Scientist: The target is a cytochrome c from Bacteria candidate phyla, with this sequence: MRGSGGRRAVTRRGAVAGRLLVLLVAALASDGAGADATAQSQIARGRALYVQYCFACHLPGSVGPELTREVLAGMGTARNLFNFIRTAMPQNAPGSLTDQEYWDILAHMLVEAGLLPAEMRPGPETADSIRLAP

The starting binder is a nanobody, numbered sequentially rather than by an antibody scheme: QVQLVESGGGLVQPGGSLRLSCAASRSISSINYVGWYRQAPGKERESVASHYVGIGTFYADSVKGRFTISRDNAKNTVYLQMNSLKPEDTAVYYCTTFNFSTGEASWGQGTQVTVSS

How does it sit on the target?

Colleague: The structures and outcomes here are all computed predictions, judged at the interface rather than measured. The binder's Tyr33, Tyr52, Phe98 and Phe100 gather around target Phe84. In CDR2, Ile55 rests against target Val71, and Phe58 lies along the loop from Val63 to Pro65. From the framework, Tyr37 and Ser47 hydrogen-bond to the target backbone at Ala88 and Gln91, respectively.

Scientist: What does Tyr52Leu in CDR2 do?

Colleague: The candidate ranks far lower than the start. Tyr52 lies against target Pro65 and Phe84, and with leucine the binder cannot be placed reliably. Leucine is hydrophobic too, but probably cannot replace a flat ring between proline and phenylalanine. The start remains the working design.

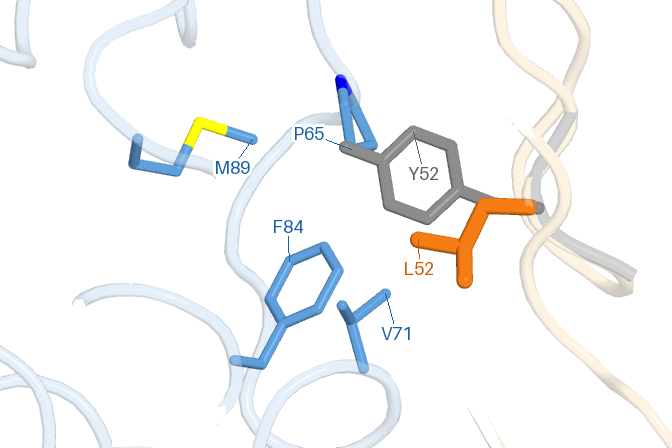
Tyr52Leu laid onto the earlier pose, with the old side chain gray, the new one orange, and target Pro65, Val71, Phe84 and Met89 blue. These views use one predicted model apiece and draw its polar contacts as dashes; the discussion ignores those that don't recur across predictions.

Scientist: And Ser50Leu/Phe100Leu, in CDR2 and CDR3?

Colleague: Predicted affinity is much lower, so neither is kept. Ser50 only grazes target Gln91, while Phe100 meets target Met75 and Phe84 and bonds through its backbone to Asn80. No dependable arrangement emerges for the candidate. Crowding at position 50 or the lost ring at 100 could each be responsible.

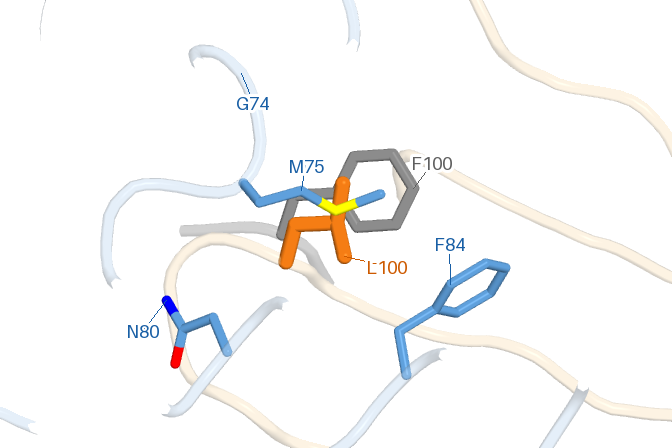
Phe100Leu laid onto the earlier pose, beside target Gly74, Met75, Asn80 and Phe84.

Scientist: How about Ser101His in CDR3?

Colleague: The modelled interaction gets stronger, and this becomes the working design. Histidine, like serine, merely brushes target Asn80, so its own contacts do not explain the gain. Binder Ala105 now rests on target Thr87, which may reflect a small adjustment of the loop.

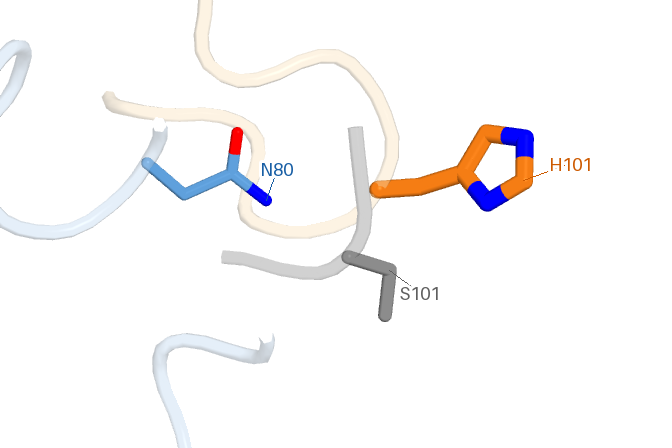
Ser101His beside target Asn80.

Scientist: What happens with Phe100Arg/Gly103Ser, in the same loop?

Colleague: It is far superior by the score, and both substitutions carry forward. Arg100 preserves the packing against target Met75 and the backbone bond to Asn80, and adds a hydrogen bond to the backbone of Gly74. Ser103 retains glycine's backbone bond to target Asn83 and adds hydrogen bonds to Asn80 and Asn83. Binder Phe98 also gains contact with target Met75.

Arginine's long stem and polar tip plausibly suit a methionine next to accessible backbone, as a small hydroxyl suits the asparagines. The substitutions arrive together, though, so neither can claim the credit alone.

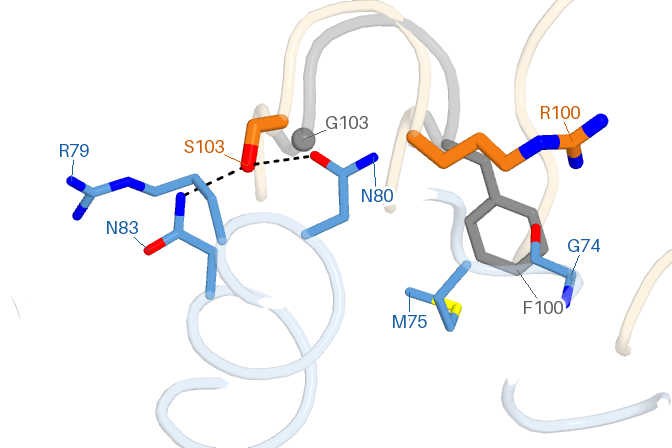
Phe100Arg/Gly103Ser with target Gly74, Met75, Arg79, Asn80 and Asn83.

Scientist: What about Phe98Leu, also in CDR3?

Colleague: That is expected to be a much weaker binder, so Phe98 stays. Its ring touches target Met75, Asn80, Asn83 and Phe84, whereas the leucine version finds no convincing placement. A smaller, branched side chain probably cannot span this helical surface.

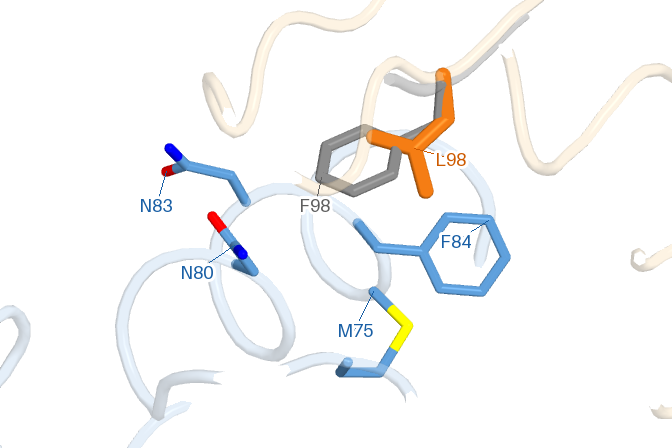
Phe98Leu laid onto the earlier pose, among target Met75, Asn80, Asn83 and Phe84.

Scientist: And Phe98Tyr/Ser103Gly?

Colleague: It ranks far below the working design and is dropped. The binder sits differently, with Tyr98 against target Phe55 and Pro60, away from the patch Phe98 occupies. Gly103 only skims target Pro60, and the bonds from Ser103 to the asparagines are gone. This pair alone cannot show which substitution drives the move.

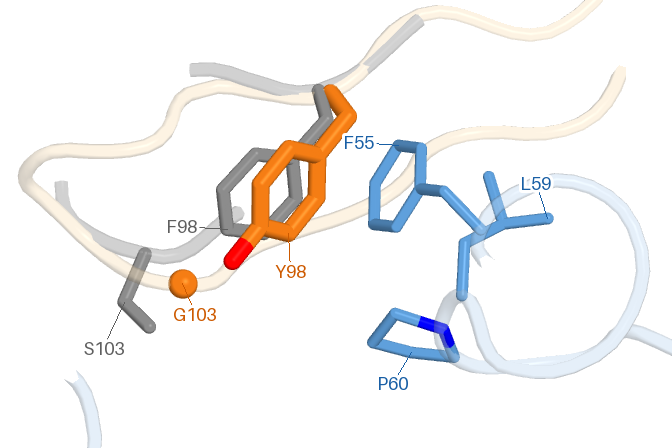
Phe98Tyr/Ser103Gly, with the old binder laid onto the new pose near target Phe55, Leu59 and Pro60.

Scientist: What does Phe98Tyr do by itself?

Colleague: The modelled interaction gets much weaker, and the working design stands. The binder again shifts, putting Tyr98 on target Phe55, Leu59 and Pro60. One added hydroxyl is therefore enough, even with Ser103 present. The original site may lack the room or a hydrogen-bond partner for it.

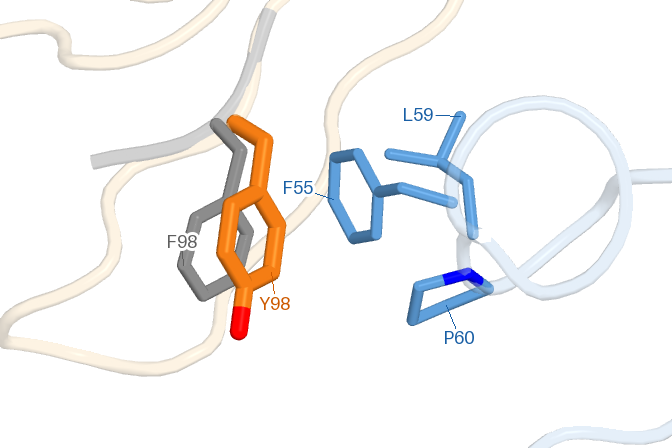
Phe98Tyr, with the old binder laid onto the new pose beside target Phe55, Leu59 and Pro60.

Scientist: How does Ile55Val/Arg100Phe fare?

Colleague: By the score it is far inferior, and it is set aside. The binder loses any well-defined position. Valine shortens the side chain that reaches target Val71, and phenylalanine cannot make arginine's bond to target Gly74. Yet Phe100 fits in the starting design, so the cause may involve Val55 or the changed loop around position 100.

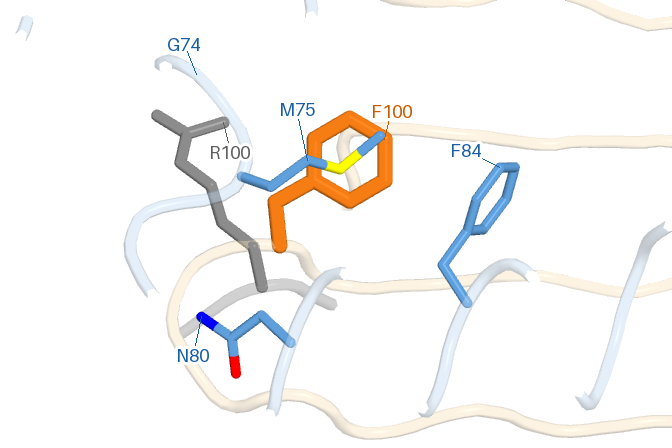
Arg100Phe with target Gly74, Met75, Asn80 and Phe84.

Scientist: What of Tyr33Phe/His101Ser, in CDR1 and CDR3?

Colleague: Predicted affinity is higher, making this the working design. Tyr33 touches target Phe84 and Ala88, while Phe33 keeps only Phe84. Neither residue at 101 holds a lasting contact, and binder Arg100 gains packing against target Asn80. The ring at 33 seems sufficient without its hydroxyl, but the contacts do not clearly explain the gain, and neither substitution is isolated here. Position 101 is now back to its original serine.

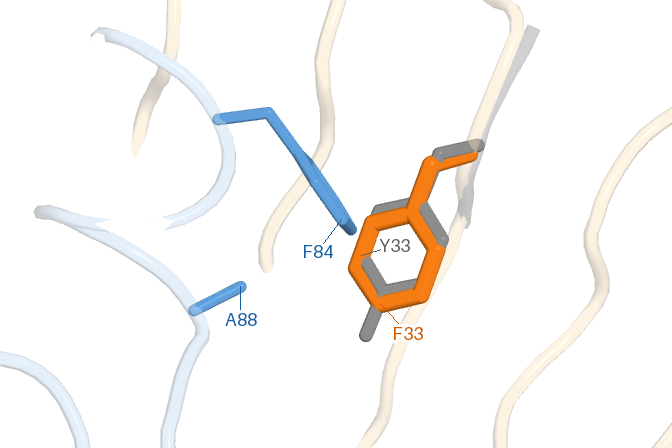
Tyr33Phe beside target Phe84 and Ala88.

Scientist: And Asn99Ser in CDR3?

Colleague: The ranking is essentially unchanged, and Asn99 is retained. Neither side chain engages the target consistently, which probably explains why the swap matters so little despite lying between two interface residues.

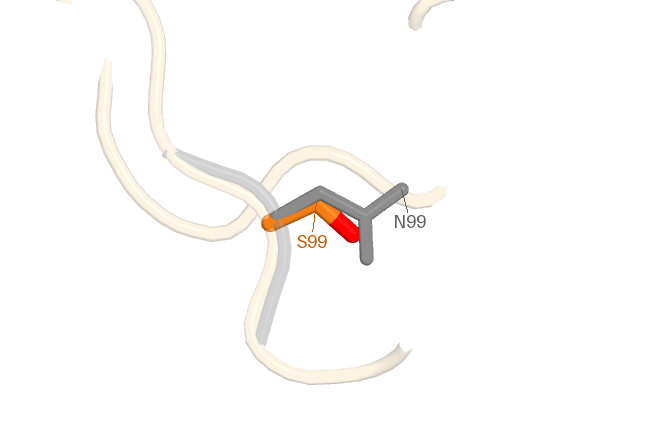
Asn99Ser, with no target residue close enough to be drawn.

Scientist: What comes of Tyr52Lys/Arg100Leu?

Colleague: A much weaker binder is expected, so both are discarded. The candidate has no trustworthy fit on the target. Lysine puts a flexible, charged chain where a ring meets target Pro65 and Phe84. Leucine might still cover target Met75, but lacks a polar tip for Gly74. Either could contribute.

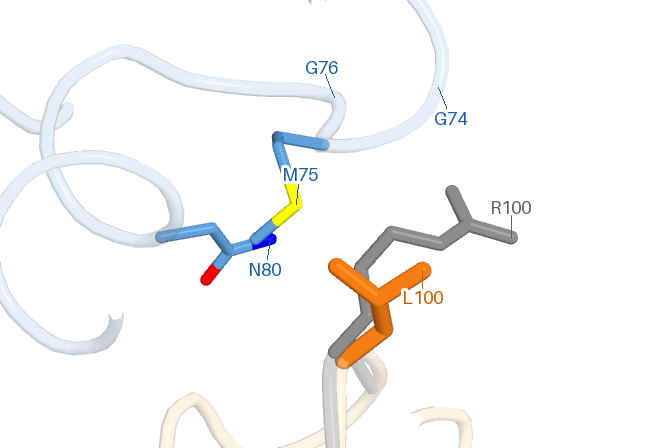
Arg100Leu with target Gly74, Met75, Gly76 and Asn80.

Scientist: How about Ile28Leu/Tyr52Asp, in CDR1 and CDR2?

Colleague: This candidate ranks much lower and is not adopted. How it would sit is uncertain. Ile28 has no persistent target contact, so suspicion falls on Asp52, a short, charged residue facing the nonpolar target Pro65 and Phe84. An effect of Leu28 on loop shape cannot be excluded.

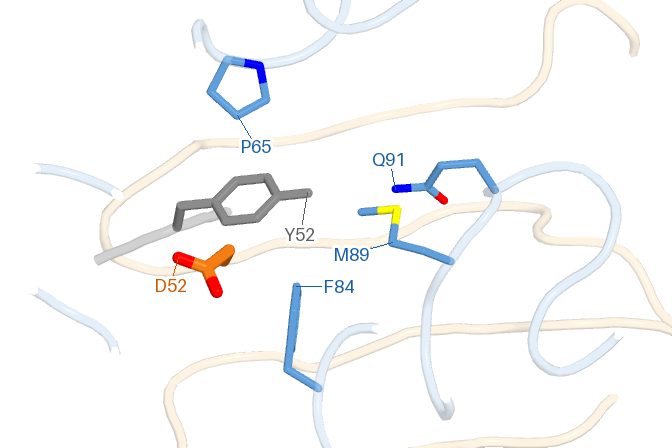
Tyr52Asp with target Pro65, Phe84, Met89 and Gln91.

Scientist: And Tyr52Val/Arg100Lys?

Colleague: Predicted affinity is far lower, leaving the working design as it is. No clear binding arrangement appears. Valine removes the ring that meets target Pro65 and Phe84. Lysine keeps the positive charge, but may not reproduce arginine's bond to target Gly74. With position 52 changed too, this does not establish whether lysine alone would be tolerated.

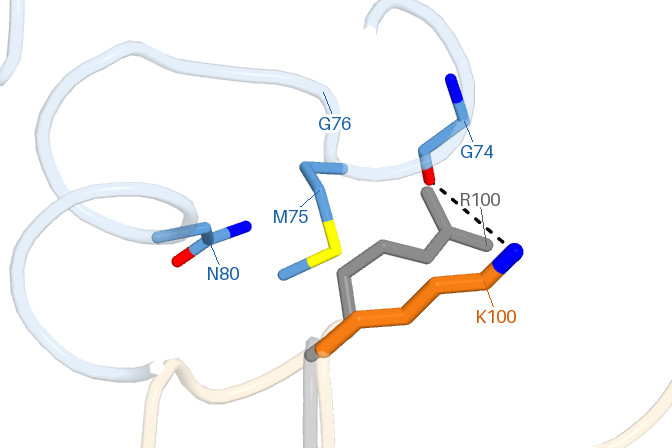
Arg100Lys with target Gly74, Met75, Gly76 and Asn80.

Scientist: What does Tyr52Phe/Phe98Leu give?

Colleague: The modelled interaction gets far weaker, and neither is carried forward. The binder's placement is again unresolved. Phenylalanine keeps a ring for target Pro65 and Phe84, but leucine removes the one spanning target Met75, Asn80, Asn83 and Phe84. Phe98Leu alone causes a similar drop in an earlier working design, so the value of the Tyr52 hydroxyl remains open.

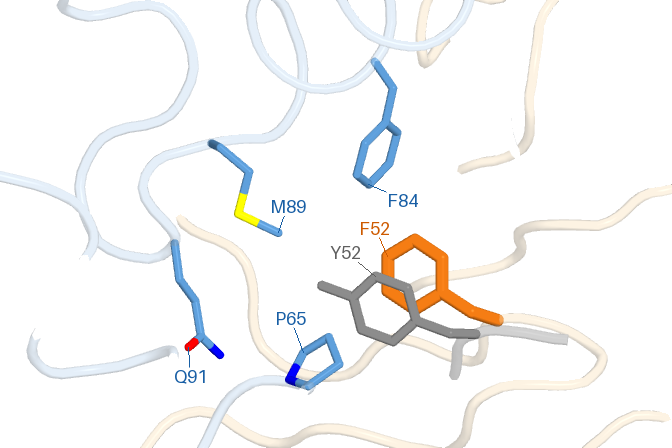
Tyr52Phe with target Pro65, Phe84, Met89 and Gln91.

Scientist: And Ile55Gly/Arg100Phe?

Colleague: It is inferior by a wide margin in the score and is not kept. The prediction settles on no reliable complex. Glycine removes the side chain resting on target Val71 and may loosen CDR2, while phenylalanine gives up the bond to target Gly74. Their effects cannot be separated.

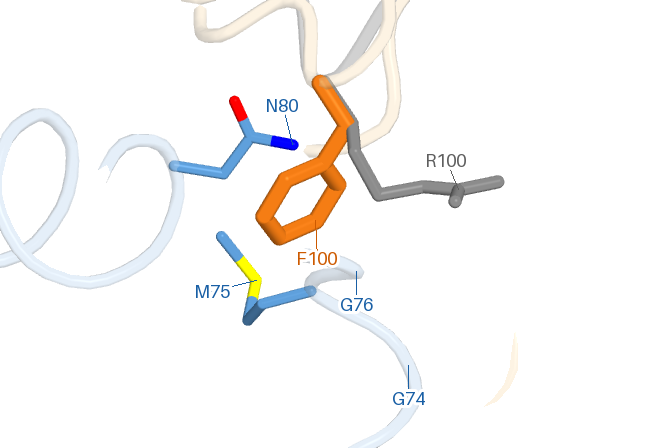
Arg100Phe laid onto the earlier pose, near target Gly74, Met75, Gly76 and Asn80.

Scientist: Which design comes out best overall?

Colleague: The one carrying Tyr33Phe/Phe100Arg/Gly103Ser. It ranks far higher than the start, and its interface is predicted with confidence. Its sequence is: QVQLVESGGGLVQPGGSLRLSCAASRSISSINFVGWYRQAPGKERESVASHYVGIGTFYADSVKGRFTISRDNAKNTVYLQMNSLKPEDTAVYYCTTFNRSTSEASWGQGTQVTVSS

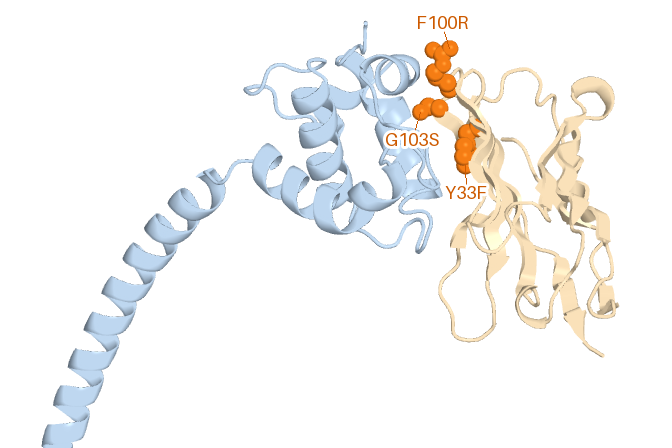
The whole final complex, with the target pale blue, the binder pale orange, and side chains that differ from the start as orange spheres.

Scientist: So what does this target want from a binder?

Colleague: The predictions favor aromatic rings around target Phe84, supplied by binder Phe33, Tyr52 and Phe98. Beside them, they favor polar groups that meet the target's backbone and asparagines: Arg100 reaching Gly74 while lying against Met75, together with Ser103 bonding to Asn80 and Asn83.

Binder Ile55 and Phe58 extend the nonpolar contact, and framework Tyr37, Ser47 and Trp107 hold the target stretch from Thr87 to Pro94, though none of these is varied alone. Positions 99 and 101 make little direct contact and look more adaptable.

The clearest things to avoid are leucine or tyrosine at 98 and leucine at 52. Charged or small residues at 52, shorter ones at 55 and replacements for Arg100 also look unfavorable, but that evidence comes only from paired substitutions.